An antibody Fv against a bacterial FeS cluster biogenesis protein

The starting design was an antibody Fv set against a bacterial FeS cluster biogenesis domain-containing protein. Every structure and binding outcome here was predicted, and none was measured.

Target sequence: MTQTTQAPTQGVQMTESAIKQVQFLREKQGKDLCLRVGVRQGGCSGMSYLMDFADPSTIREDDDVFDYEGFKVVCDRKSLLYIYGLVLDYTDALIGGGFQFTNPQATQTCGCGKSFAT

Starting design: VH: QVQLQESGPGLVKPSETLSLTCTVSGYSVTGGKLWGWIRQPPGKGLEWIGSIHLGRRPLYNPSLKTRVTISVDTSKNQFSLKLSSVTAADTAVYYCARTDPSMSEETDEVSLAIDIWGQGTMVTVSS VL: QSALTQPPSASGSPGQSVTISCTGTSSDVGRYSGVSWYQQHPGKAPKLMIYEDSKRASGVPDRFSGSKSGNTASLTVSGLQAEDEADYYCSSNNERVEIVFGGGTKLTVL

Antibody residues carry H: for the heavy chain or L: for the light, numbered sequentially along each; target residues have no prefix. CDR-H2 lay against the target's helical Arg77, Leu80 and Leu81 and the loop residue Tyr84. CDR-H3 reached from Lys78, Leu81 and Tyr82 to the strand residues Arg40, Gln41 and Met47. CDR-H1 touched Leu81, and CDR-L3 met Asp62, Arg77 and Leu81.

The first design put asparagine in place of H:Leu34, which packed against Leu81, and isoleucine in place of H:Leu54, which rested on Tyr84. Predicted binding was weaker. No reliable pose emerged, so lost hydrophobic contact at either site is only a possible cause.

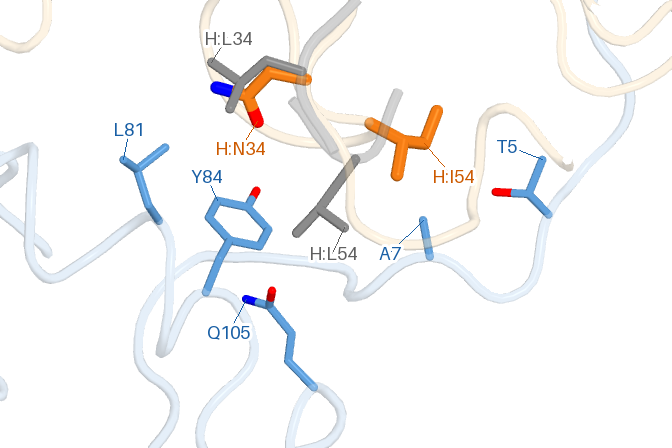
Asparagine at H:34 and isoleucine at H:54, overlaid on the earlier pose near Leu81 and Tyr84, with old side chains gray, new ones orange and target residues blue. The close-ups each come from a single predicted structure, whose polar contacts are dashed; the description keeps to bonds found in a majority of the models.

Next came tyrosine in place of H:Ser102, whose backbone hydrogen-bonded to Tyr82, and arginine in place of H:Ser104, which grazed Gln41. The pair was expected to hurt. The Fv could not be placed with confidence; either larger side chain may have crowded CDR-H3.

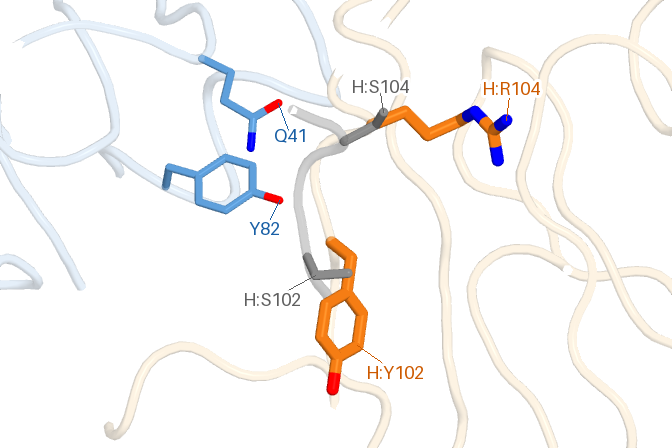
Tyrosine at H:102 and arginine at H:104, with Gln41 and Tyr82.

Isoleucine in place of H:Leu54, on Tyr84, was then paired with glycine in place of H:Glu109, which only brushed Lys78. Predicted binding was again weaker, with no dependable pose to show why.

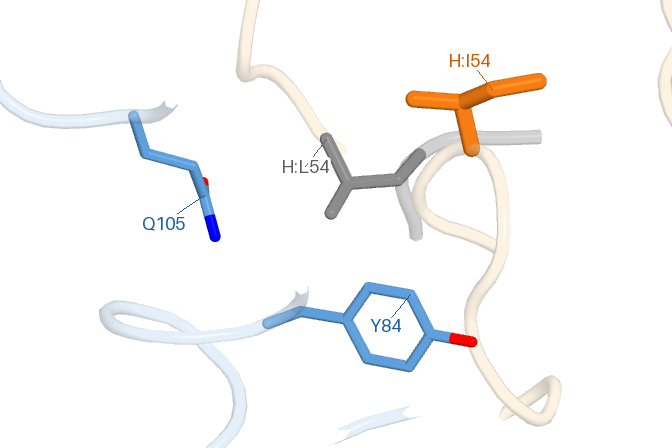
Isoleucine at H:54, with Tyr84 and Gln105.

Isoleucine in place of H:Leu54 was also tried alone at the Tyr84 contact. It too was expected to hurt, and the pose was uncertain. The two residues are equally hydrophobic, but isoleucine branches closer to the backbone, so shape probably mattered.

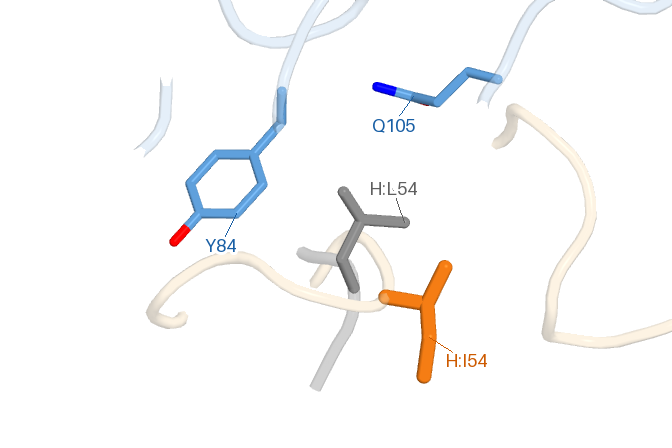
The lone isoleucine mutation at H:54, beside Tyr84 and Gln105.

Lysine in place of H:Glu109 reversed a charge at the fringe of Lys78. Predicted binding came out weaker. Repulsion between the lysines is plausible, though there was no trustworthy pose to confirm it.

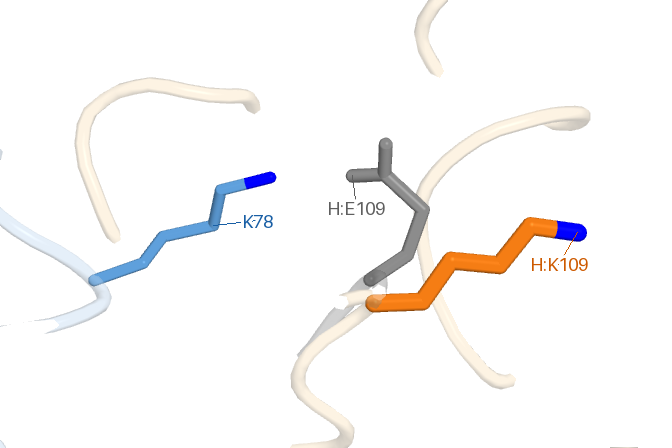
Lysine at H:109, with Lys78.

Another design had leucine in place of H:Arg57. The arginine formed a salt bridge with Asp64, hydrogen-bonded to the Arg77 backbone and lay against Leu80 and Tyr84, but it also sat near Arg77's positive charge. Predicted binding was stronger, and this became the running best. Leucine kept the Leu80 and Tyr84 contacts, and H:Leu59 now met Arg77, while H:Leu34 left Leu81 and H:Ser102 lost its bond to Tyr82. Easing repulsion while keeping a good hydrophobic fit apparently outweighed the lost bonds.

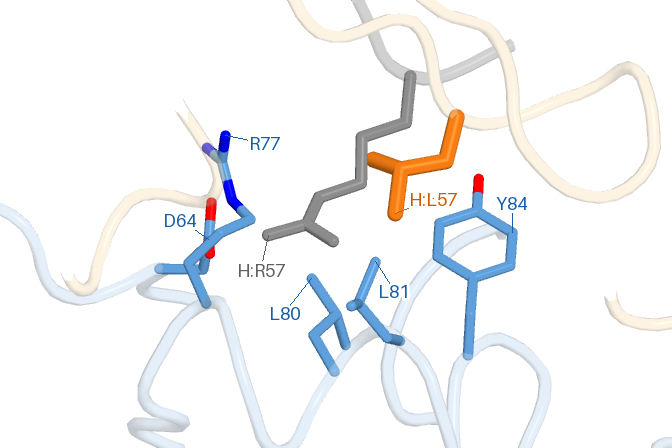
Leucine at H:57, with Asp64, Arg77, Leu80, Leu81 and Tyr84.

On that background, isoleucine in place of H:Leu57 altered the side chain lying on Leu80 and Tyr84. Predicted binding was far weaker, and no convincing pose remained. Being uncharged and hydrophobic was evidently not enough; the site seemed to need leucine's shape.

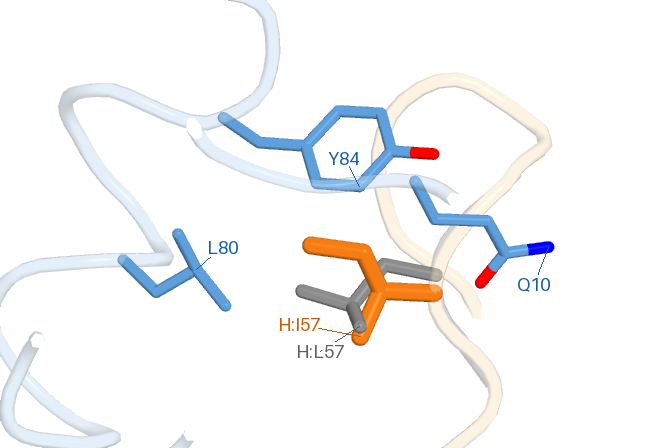
Isoleucine at H:57, with Leu80 and Tyr84.

Tyrosine in place of H:Leu54 came next, where the leucine now touched both Tyr84 and Gln105. This was expected to hurt. The placement was unreliable, perhaps because the ring did not fit the space leucine filled.

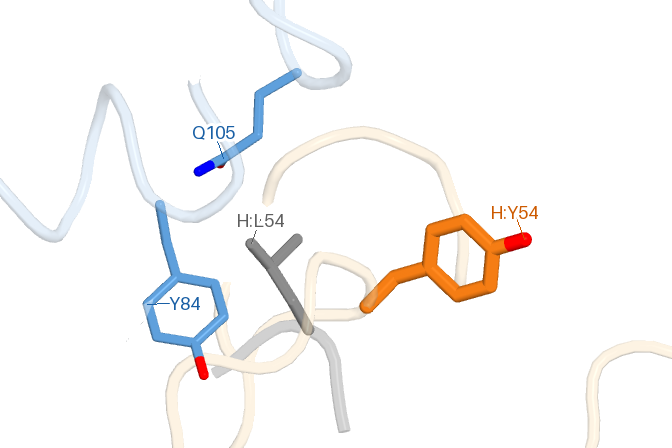
Tyrosine at H:54, with Tyr84 and Gln105.

In CDR-H3, phenylalanine in place of H:Pro101 was combined with valine in place of H:Ser104. The proline had scarcely reached Leu81 and Tyr82, and the serine scarcely reached Gln41. Together they were expected to help, and both entered the running best. Phenylalanine packed against Leu81 and Tyr82, and the valine's backbone hydrogen-bonded to Gln41. Covering a hydrophobic patch with a ring is a likely benefit, but the gain belongs to the pair.

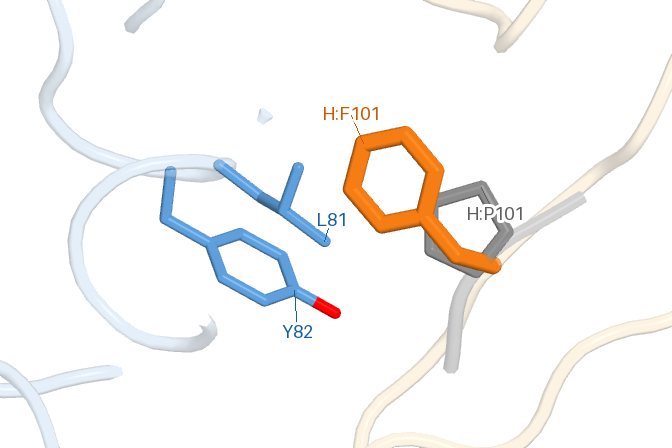
Phenylalanine at H:101, with Leu81 and Tyr82.

The following design had asparagine in place of H:Leu54, on Tyr84 and Gln105, and leucine in place of H:Met103. The methionine contacted Val39, Gln41 and Tyr82, with backbone hydrogen bonds to Gln41 and Tyr82. Predicted binding was weaker. Asparagine hydrogen-bonded to Gln105 but left Tyr84. The new leucine stayed with Gln41 and Tyr82 and traded Val39 for Met47 and Lys78, while H:Leu57 gained Leu81. However, the backbone bonds from H:103 and H:Val104 to Gln41 disappeared. Loosening at either Tyr84 or the strand could explain the result.

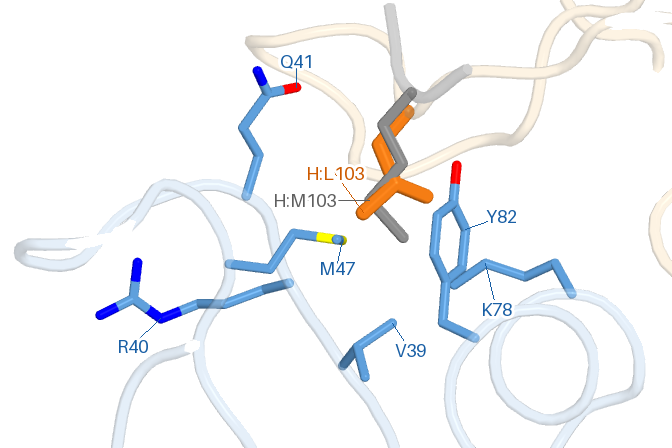
Leucine at H:103, with Val39, Gln41, Met47, Lys78 and Tyr82.

Phenylalanine in place of H:His53 was tried with proline in place of L:Glu95. The histidine lay on Leu81 and hydrogen-bonded to its backbone and to Gln105; the glutamate sat near the like-charged Asp62. Predicted binding was stronger, making this the running best. Phenylalanine packed against Leu81 and Gln105, proline settled on Asp62, and L:Arg96 gained contact with Glu61. Better nonpolar contact, less repulsion from the acidic loop, or both may have been responsible.

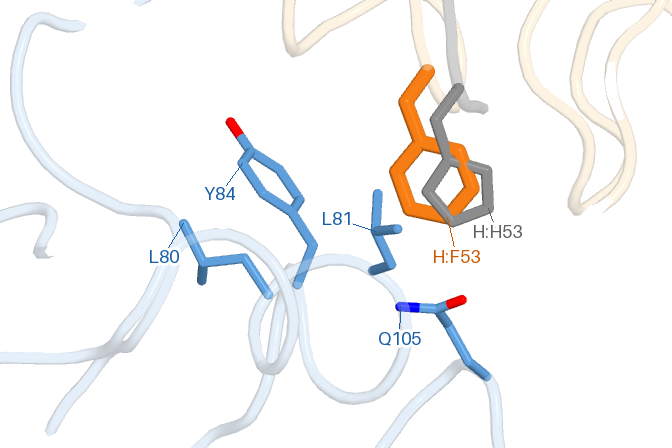
Phenylalanine at H:53, with Leu80, Leu81, Tyr84 and Gln105.

Then came asparagine in place of H:Arg56, which leaned on Tyr84, and glutamate in place of L:Pro95, which touched Asp62. The combination was expected to hurt. Asparagine kept Tyr84 and hydrogen-bonded to the Pro8 backbone, but glutamate again faced Asp62, and L:Arg96 lost its packing and salt bridge with Glu61. This fits the idea that the acidic loop repels another acid, although the heavy-chain mutation may have contributed.

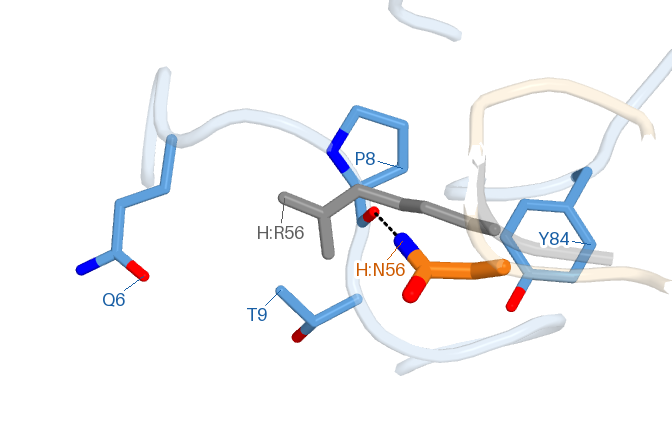
Asparagine at H:56, with Pro8 and Tyr84.

Serine in place of H:Met103 was coupled with aspartate in place of L:Arg96. The methionine lay against Gln41, Met47 and Tyr82. The arginine touched Glu61 and Asp62, formed a salt bridge with Glu61, and bonded through its backbone to Arg77. Predicted binding was far weaker, with no credible pose. Serine presumably left a gap and aspartate put negative charge beside an acidic loop, but their shares cannot be separated.

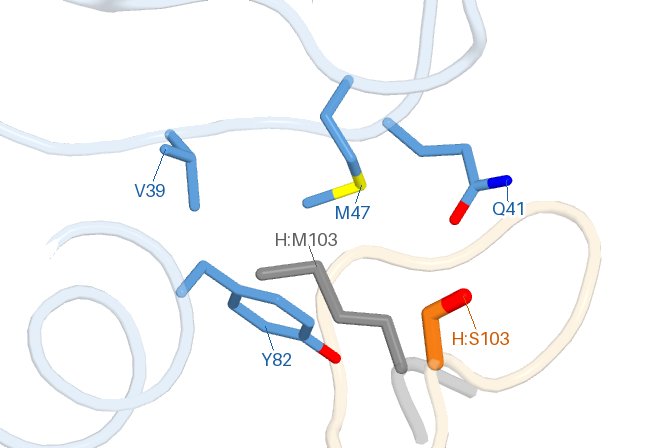
Serine at H:103, with Gln41, Met47 and Tyr82.

Isoleucine in place of H:Leu59 changed a residue resting on Arg77. Predicted binding was about the same, and the running best kept leucine. Isoleucine held the Arg77 contact, though H:Leu54 lost Gln105. This position seemed tolerant of a change in branching.

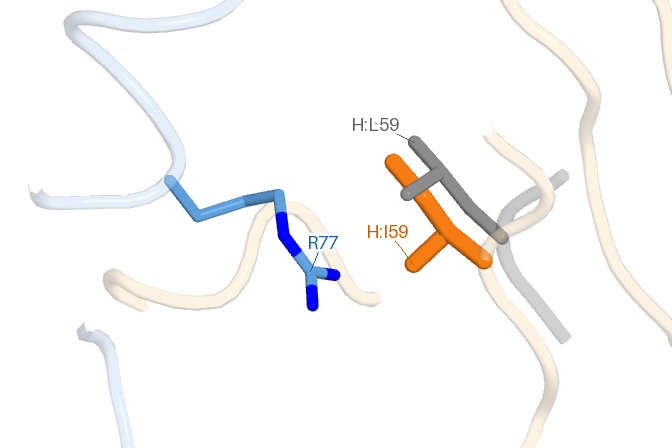
Isoleucine at H:59, with Arg77.

Tryptophan in place of H:Val104 enlarged a residue whose backbone bonded to Gln41. It was expected to hurt. Tryptophan hardly reached Gln41 and the bond was gone, although H:Met103 and H:Asp108 gained contacts with Lys78, and H:Val110 with Leu81. The bulk may have shifted the loop toward the helix at the strand's expense.

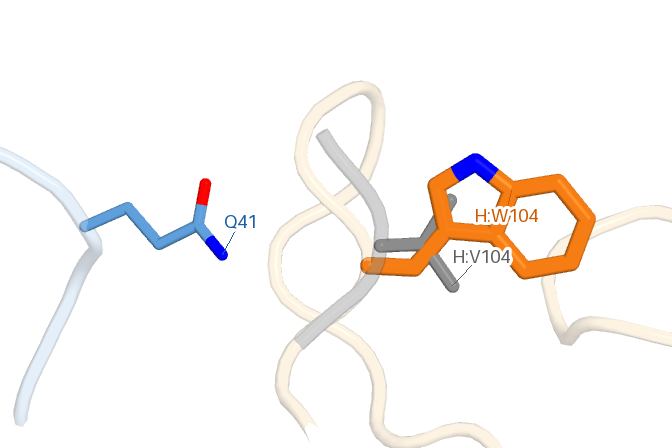
Tryptophan at H:104, with Gln41.

A further design put valine in place of H:Arg56, on Tyr84, and proline in place of H:Phe101, on Leu81 and Tyr82. Weaker binding was predicted. Valine kept Tyr84, but proline only skimmed Leu81 and Tyr82. H:Thr107 gained a backbone bond to Gln41, while L:Arg96 lost its own to Arg77. Uncovering the hydrophobic patch is a likely cause, though the valine was not tested alone.

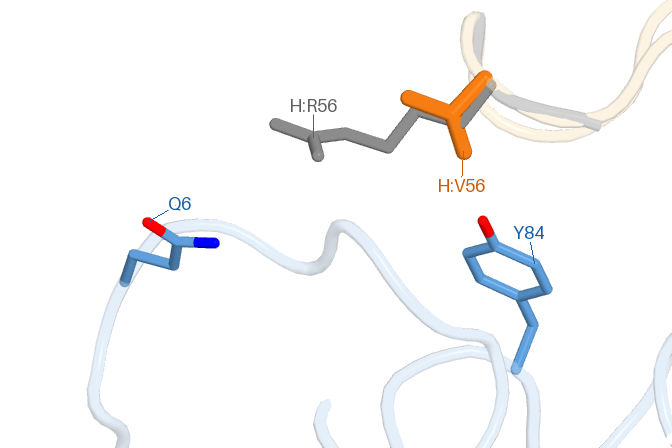
Valine at H:56, with Gln6 and Tyr84.

Threonine in place of H:Leu54 shortened the side chain touching Tyr84 and Gln105. Predicted binding was weaker. Threonine made no lasting contact with the target, and L:Arg96 exchanged its Glu61 salt bridge for a bond to that residue's backbone, coming near the like-charged Arg77. Threonine probably lacked leucine's reach and nonpolar surface.

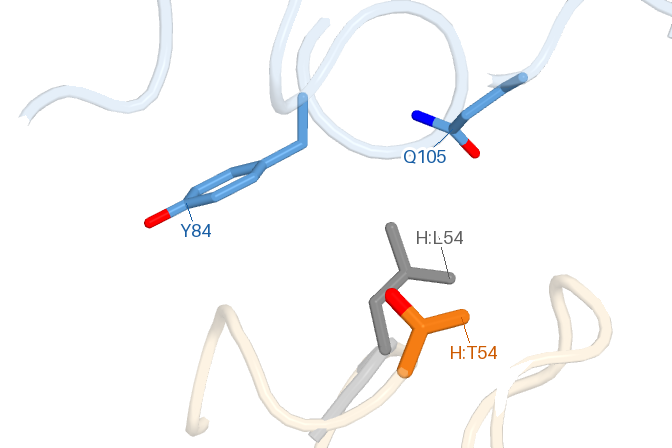
Threonine at H:54, with Tyr84 and Gln105.

The overall best design carried H:Phe53, H:Leu57, H:Phe101, H:Val104 and L:Pro95. Its predicted binding was far stronger than the starting design's, with moderate confidence in the modelled interface.

Best design: VH: QVQLQESGPGLVKPSETLSLTCTVSGYSVTGGKLWGWIRQPPGKGLEWIGSIFLGRLPLYNPSLKTRVTISVDTSKNQFSLKLSSVTAADTAVYYCARTDFSMVEETDEVSLAIDIWGQGTMVTVSS VL: QSALTQPPSASGSPGQSVTISCTGTSSDVGRYSGVSWYQQHPGKAPKLMIYEDSKRASGVPDRFSGSKSGNTASLTVSGLQAEDEADYYCSSNNPRVEIVFGGGTKLTVL

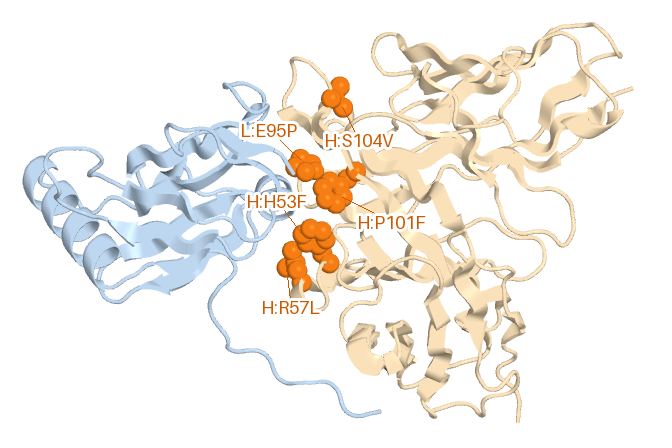
The whole final complex, with the target pale blue, the binder pale orange and side chains that differ from the start as orange spheres.

For this target, the predictions favored well-fitted nonpolar side chains over Leu81, Tyr82 and Tyr84. Leucine suited H:54 and H:57 beside Tyr84, and phenylalanines at H:53 and H:101 covered Leu81, though each arrived with a partner mutation. Toward the strands, the favored design kept methionine at H:103 against Gln41, Met47 and Tyr82, with H:Val104 and H:Asp108 hydrogen-bonding to Gln41. At the acidic Glu61 and Asp62, it had neutral proline at L:95 and positive arginine at L:96. H:59 accepted leucine or isoleucine against Arg77.

The predictions argued against isoleucine at H:54 and especially H:57, tyrosine or threonine at H:54, and tryptophan at H:104. They also disfavored positive charge at H:57 and H:109, near Arg77 and Lys78, and, on the less direct evidence of paired mutations, acidic residues at L:95 and L:96 or a small side chain at H:103.